The starting design is an antibody Fv modelled against a putative Fis-like DNA-binding protein from Piscirickettsia, possibly just one domain of it.

Target sequence: MSDETEKTLRHHVEDAVAKFLADSEGCHLTNLYEVILKEVEIPLIETALAFTAGNQSETARMLGINRGTLRKKIRQYSIE

Starting design: VH: QVQLQQPGAELVKPGASVKLSCKASGYDFTILYIHWVKQRPGHGLEWIGEILPSLGFTNYNEKIQKKATLTADKSSSTAFMQLSSLTSEDSAVYYCARGGSHGKMDVWGAGTTVTVSS VL: DILLTQSPAILSVSPGERVSFSCRASQSILNFLHWYQQRTNGSPRLLIKYATQLASGIPSRFSGSGSGTDFTLSINSVESEDIANYYCQQGQKYPVTFGSGTKLEIK

All structures here are models, and every verdict on stronger, weaker or unchanged binding comes from calculation rather than experiment. H: and L: mark the heavy and light chains, numbered sequentially along each; unprefixed residues are the target's.

The antibody lies across a largely helical surface. In CDR-H1, H:Asp28 pairs with Lys38 and H:Ile31 rests on Ile42 and Tyr77. CDR-H2 covers Ala16, Lys19, Phe20, Val35 and Glu39, while CDR-H3 hydrogen-bonds to Glu46 and Thr47. The light chain reaches Ala50, Ala53 and Glu80.

## Mutant 1

L:N31D is computed to be strongly unfavorable. In CDR-L1, L:Asn31 hydrogen-bonds to the backbone of Ala50; with aspartate, no reliable complex emerges. An amide can donate a hydrogen bond to a backbone carbonyl and a carboxylate cannot, which may explain the loss.

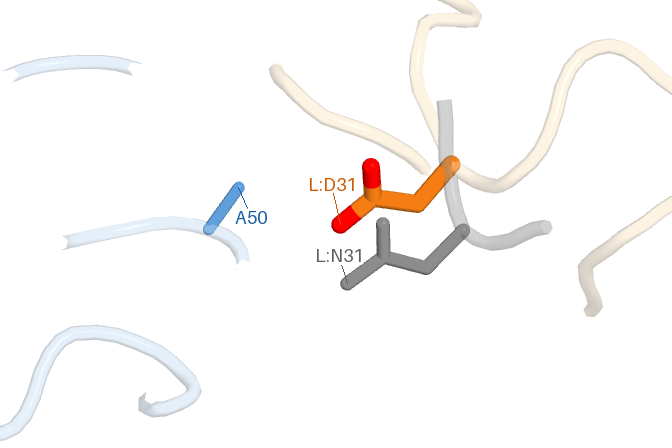
L:N31D near Ala50, with the old side chain gray, the new one orange and target residues blue. Dashes in these pictures mark polar contacts in a single prediction; the text counts only contacts that most of the models share.

## Mutant 2

The CDR-H3 change H:G100L is computed to be unfavorable. Glycine only grazes Glu46, whereas leucine packs against it. More contact need not help: a bulky hydrophobic group may crowd the loop or shield the carboxylate from water.

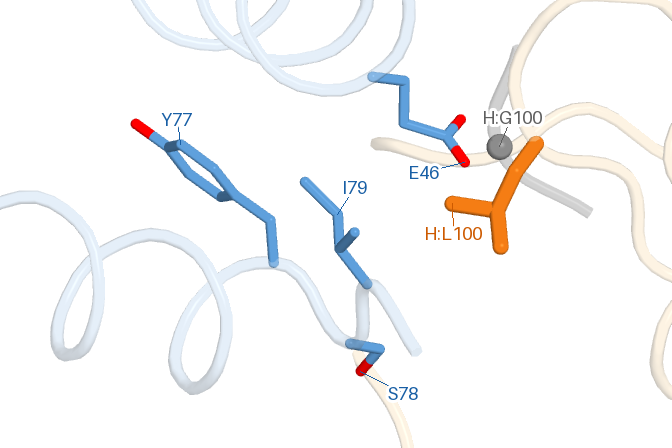
H:G100L with Glu46, Tyr77, Ser78 and Ile79.

## Mutant 3

Together, H:I31L + H:S101R + L:K49Y are computed to be highly unfavorable. They replace the residue resting on Ile42 and Tyr77, the serine bonded to Glu46, and the framework lysine bonded to the Glu80 backbone. The resulting placement is uncertain, and no single change can be blamed.

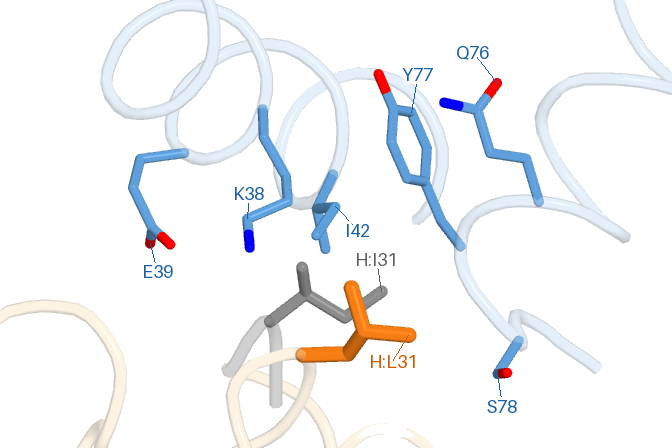
H:I31L with Ile42, Tyr77 and neighbouring target residues.

## Mutant 4

H:I31N is computed to be favorable and becomes the current lead. Isoleucine offers only packing, on Ile42 and Tyr77. Asparagine keeps the Tyr77 contact and hydrogen-bonds to Lys38, Ser78 and the Gln76 backbone, while H:Thr30 gains a bond to Lys38. This polar rim appears to suit an amide, which both donates and accepts hydrogen bonds.

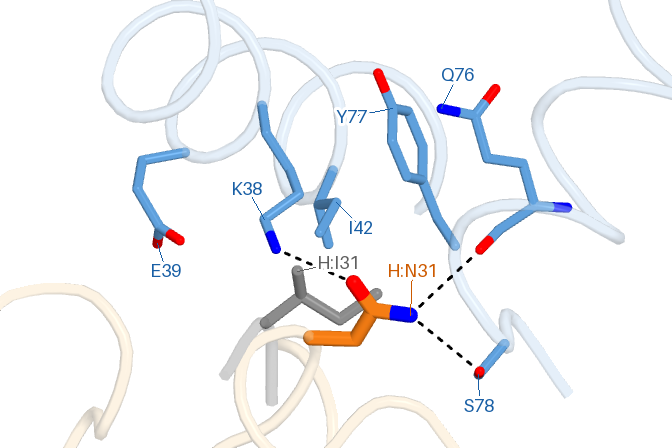
H:I31N with Lys38, Ile42, Gln76, Tyr77 and Ser78.

## Mutant 5

For H:T30F, the computed effect is strongly unfavorable. The threonine's hydrogen bond to Lys38 gives way to a ring that merely brushes Lys38 and Glu39. H:Asn31 gains Ile42 packing but loses its Ser78 bond. A small hydroxyl probably fits these charged neighbours better.

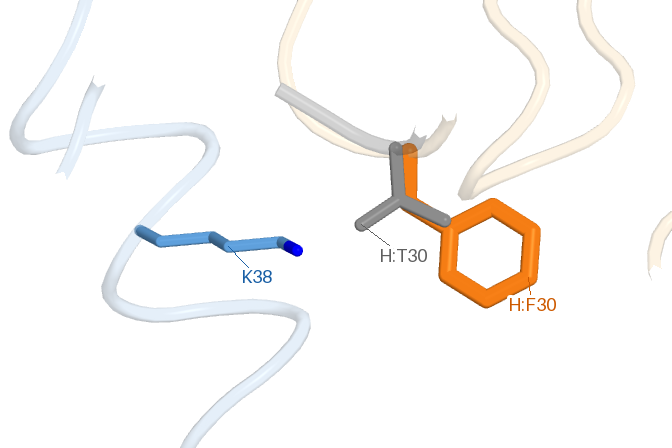
H:T30F beside Lys38.

## Mutant 6

The combination H:N31V + H:L55R + H:D106S is computed to be very unfavorable, yielding no dependable binding mode. It removes the hydrogen-bonding amide of H:Asn31 and puts a charge where H:Leu55 packs on Phe20 and Glu39. Any relief from removing H:Asp106, close to the like-charged Glu80, cannot be separated out.

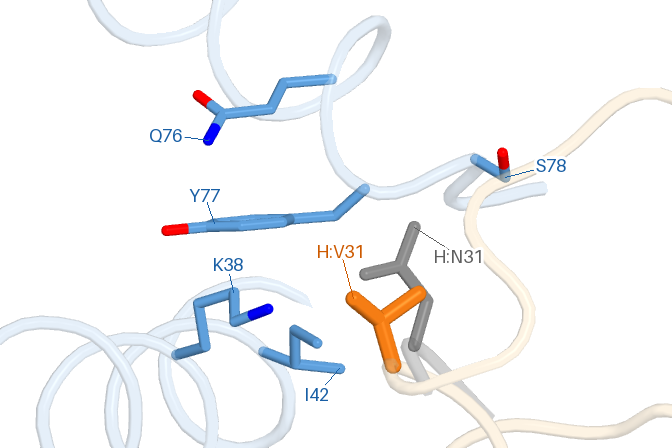
H:N31V with Lys38, Gln76, Tyr77 and Ser78.

## Mutant 7

H:G100A + L:L30T + L:Q53M is computed to be favorable, and all three changes enter the current lead. In CDR-L2, glutamine packs on Ala53, and methionine extends this to Gly54. H:Ala100 lightly touches Ile42 and Glu46, while L:30 makes no lasting contact before or after.

Elsewhere, L:Tyr50 packs on and hydrogen-bonds to Glu46 as H:Ser101 loses its bonds there, and H:Asn31 trades Ser78 for Ile42. Methionine's flexible, nonpolar chain plausibly suits the small Ala53 and Gly54, but the gain belongs to the set.

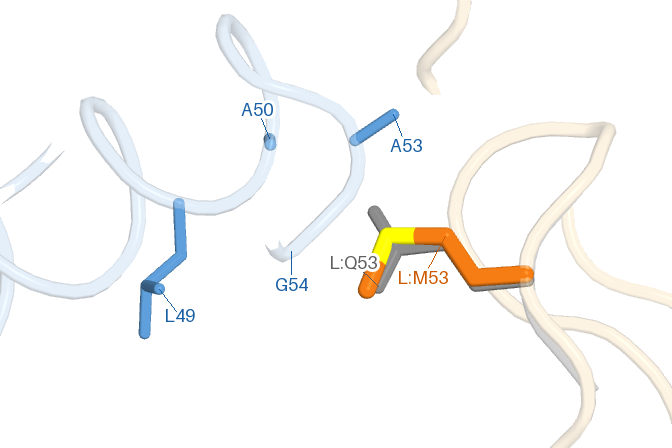
L:Q53M with Leu49, Ala50, Ala53 and Gly54.

## Mutant 8

H:R98T is computed to be roughly neutral and is not kept. This CDR-H3 arginine only skims Ser78, and threonine has no persistent contact, so the position seems peripheral.

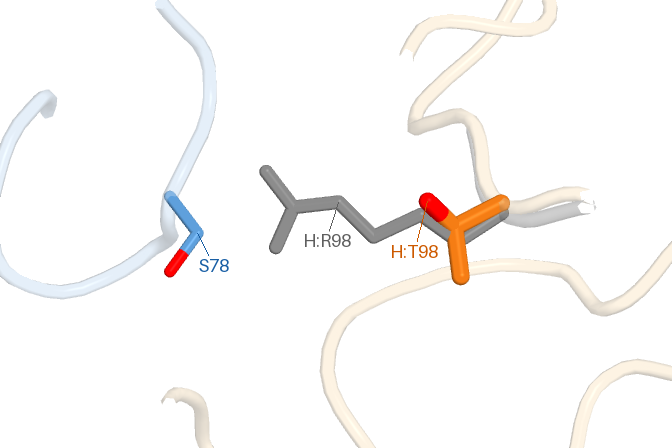
H:R98T near Ser78.

## Mutant 9

Combining H:N31T + L:Y50D + L:Y94N is computed to be strongly unfavorable, and the complex can no longer be modelled with confidence. H:Asn31 had bonded to Lys38 and Gln76, L:Tyr50 had engaged Glu46 and Ala50, and L:Tyr94 had rested on Met1. Aspartate near Glu46 could be repelled, though the changes are not tested separately.

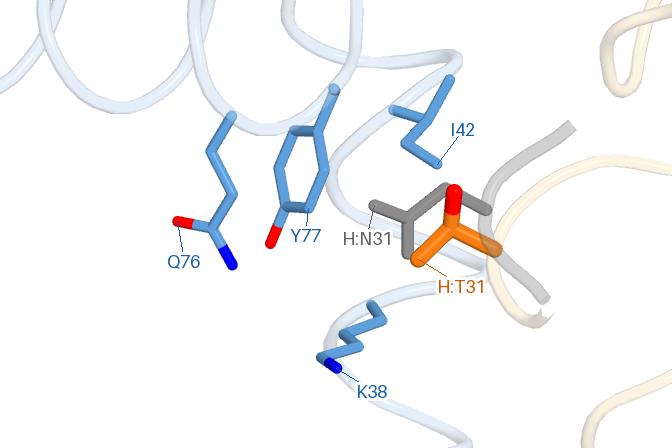
H:N31T with Lys38, Ile42, Gln76 and Tyr77.

## Mutant 10

With H:F57K, the computed result is highly unfavorable. The CDR-H2 phenylalanine packs on Ala16, Lys19 and Phe20, whereas lysine holds no stable contact. CDR-H1 also loses bonds to Lys38 and Gln76, despite some new packing elsewhere. The patch seems to need a broad nonpolar face.

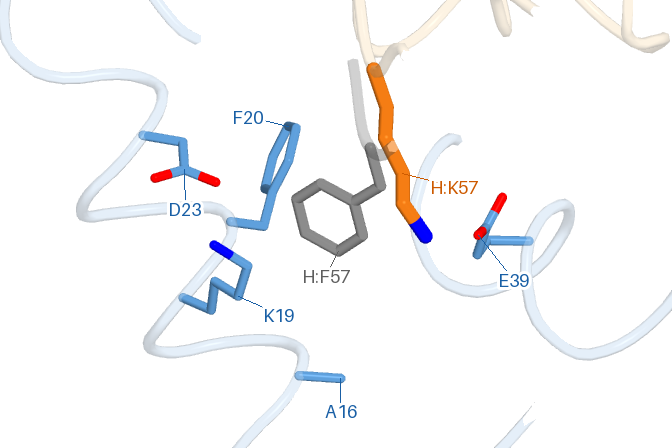
H:F57K with Ala16, Lys19, Phe20 and Asp23.

## Mutant 11

H:N31F + H:L52S + H:L55F is computed to be unfavorable. H:Phe55 broadens the leucine's Phe20 and Glu39 packing to Ala16, Val35 and Ile36, but H:Phe57 loses Phe20. H:Phe31 packs without the amide's hydrogen bonds, and H:Ser52 scarcely reaches Glu39, which leucine covered. The added packing, and a new bond from L:Ser56 to Glu80, apparently fail to offset these losses.

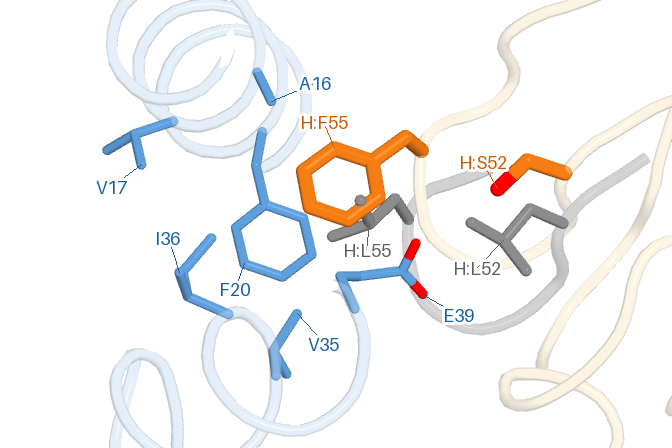
H:L55F + H:L52S with Ala16, Phe20, Val35, Ile36 and Glu39.

## Mutant 12

As a group, H:D28Y + H:S101N + L:F32L are computed to be very unfavorable, leaving the docking unresolved. In the current lead, H:Ser101 packs on Glu46, while H:Asp28 and L:Phe32 just brush Lys38 and Ala50, respectively. These modest contacts do not explain so large a loss.

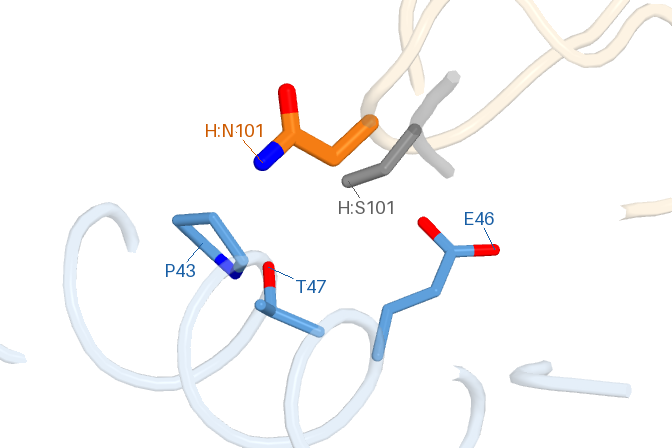
H:S101N with Pro43, Glu46 and Thr47.

## Mutant 13

H:F57L is computed to be strongly unfavorable. Leucine retains Lys19 but loses Ala16 and Phe20. Taken with the lysine mutant, this suggests that hydrophobicity alone is insufficient and that the ring's size and flatness matter.

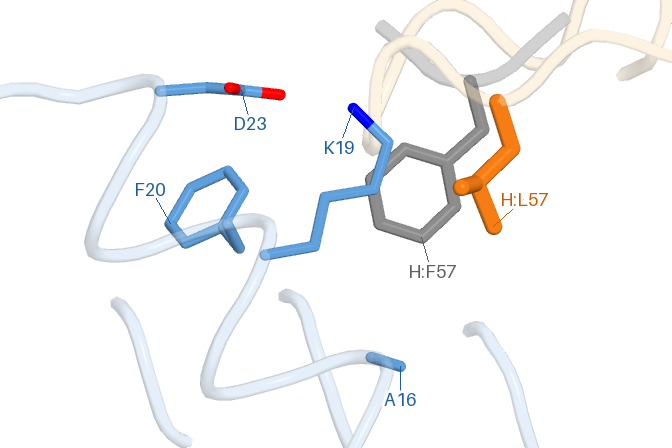
H:F57L with Ala16, Lys19, Phe20 and Asp23.

## Mutant 14

The computed effect of L:M53A is highly unfavorable. Methionine covers Ala53 and Gly54; with alanine, no convincing complex forms in the model. A methyl group is probably too short to reach them. This supports keeping methionine without proving that it caused the earlier gain.

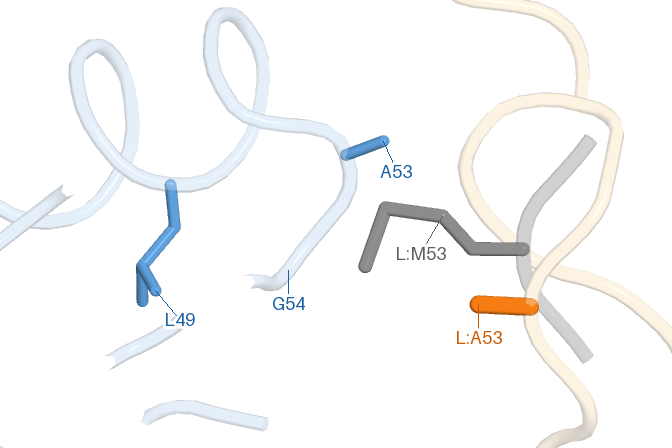
L:M53A with Leu49, Ala53 and Gly54.

## Mutant 15

In CDR-H1, H:L32F is computed to be favorable and joins the current lead. Leucine hardly touches Tyr77 and Ser78, whereas phenylalanine packs on Ser78. H:Ser101 regains its Glu46 hydrogen bonds, although H:Lys104 loses its salt bridge there and H:Asn31 lets go of Gln76 and Tyr77. The larger ring may fill a gap and reseat the neighbouring loops.

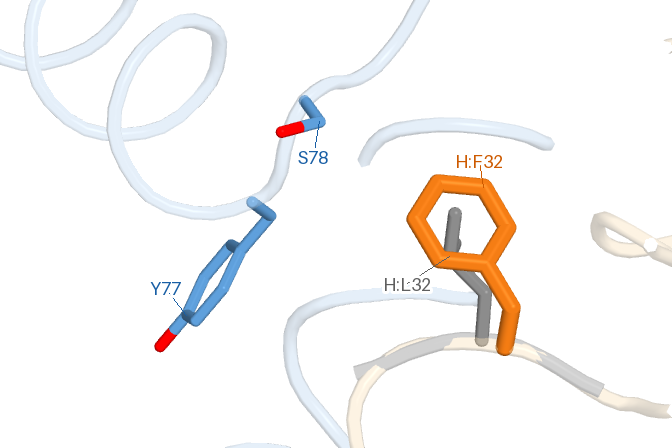
H:L32F with Tyr77 and Ser78.

## Mutant 16

H:F32I is computed to be strongly unfavorable. The ring that packs on Ser78 is removed, and no trustworthy placement remains. Isoleucine, like leucine, may lack the reach, and its branching near the backbone could also disturb the loop.

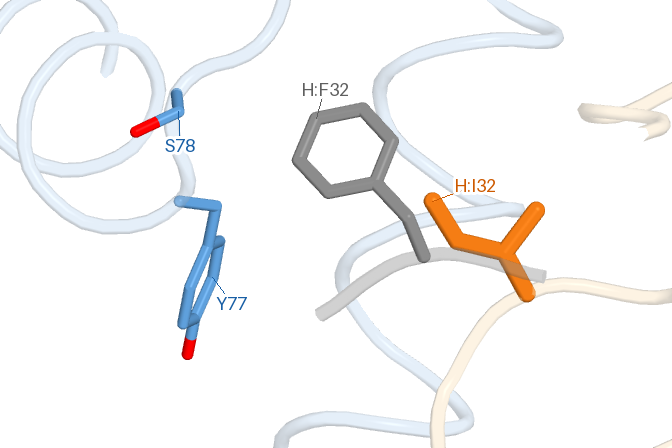
H:F32I with Tyr77 and Ser78.

## Mutant 17

Reversing a CDR-H3 charge with H:K104E is computed to be unfavorable. Lysine sits just within reach of Glu80, while glutamate makes no sustained contact. H:Asp106 no longer lies close to Glu80 and a little packing appears elsewhere, but L:Lys49 loses its bond to the Glu80 backbone. Added negative charge probably pushes this acidic residue away.

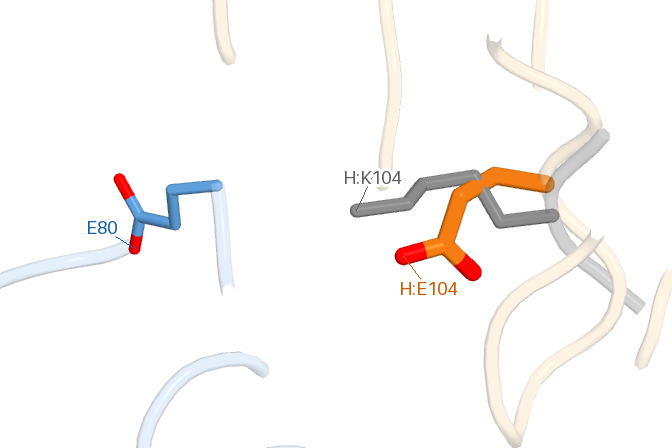
H:K104E near Glu80.

## What this target wants

The best design overall is mutant 15, carrying H:I31N + H:L32F + H:G100A + L:L30T + L:Q53M. It is computed to be far more favorable than the start, with a confidently modelled interface.

Final design: VH: QVQLQQPGAELVKPGASVKLSCKASGYDFTNFYIHWVKQRPGHGLEWIGEILPSLGFTNYNEKIQKKATLTADKSSSTAFMQLSSLTSEDSAVYYCARGASHGKMDVWGAGTTVTVSS VL: DILLTQSPAILSVSPGERVSFSCRASQSITNFLHWYQQRTNGSPRLLIKYATMLASGIPSRFSGSGSGTDFTLSINSVESEDIANYYCQQGQKYPVTFGSGTKLEIK

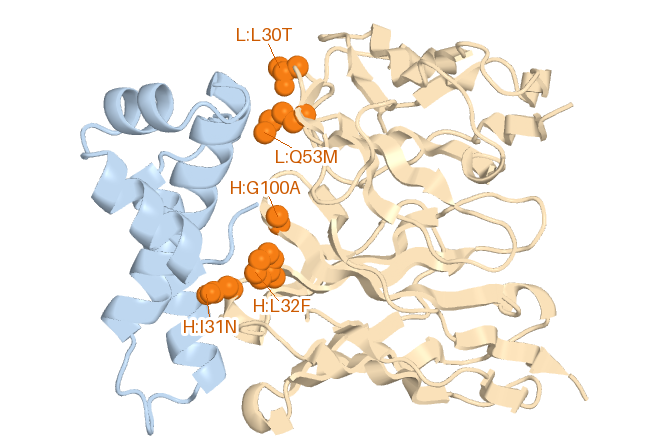
The final complex, with the target pale blue, the binder pale orange and side chains that differ from the start as orange spheres.

The predictions favor aromatic rings at H:57, over Ala16, Lys19 and Phe20, and at H:32, against Ser78. Near Lys38 they favor small hydrogen-bonding side chains, threonine at H:30 and asparagine at H:31. In the light chain, they prefer an amide at L:31 for the Ala50 backbone, and methionine over alanine at L:53 for packing on Ala53.

The modelled interface also retains H:Leu52, H:Ser54 and H:Leu55 around Glu39, H:Ser101 on Glu46, H:His102 on Thr47, L:Tyr50 on Ala50 and L:Lys49 on Glu80, though none is tested alone.

The predictions discourage bulk at H:30 and H:100, acidic residues at L:31 and H:104, and swapping either key ring for an aliphatic side chain.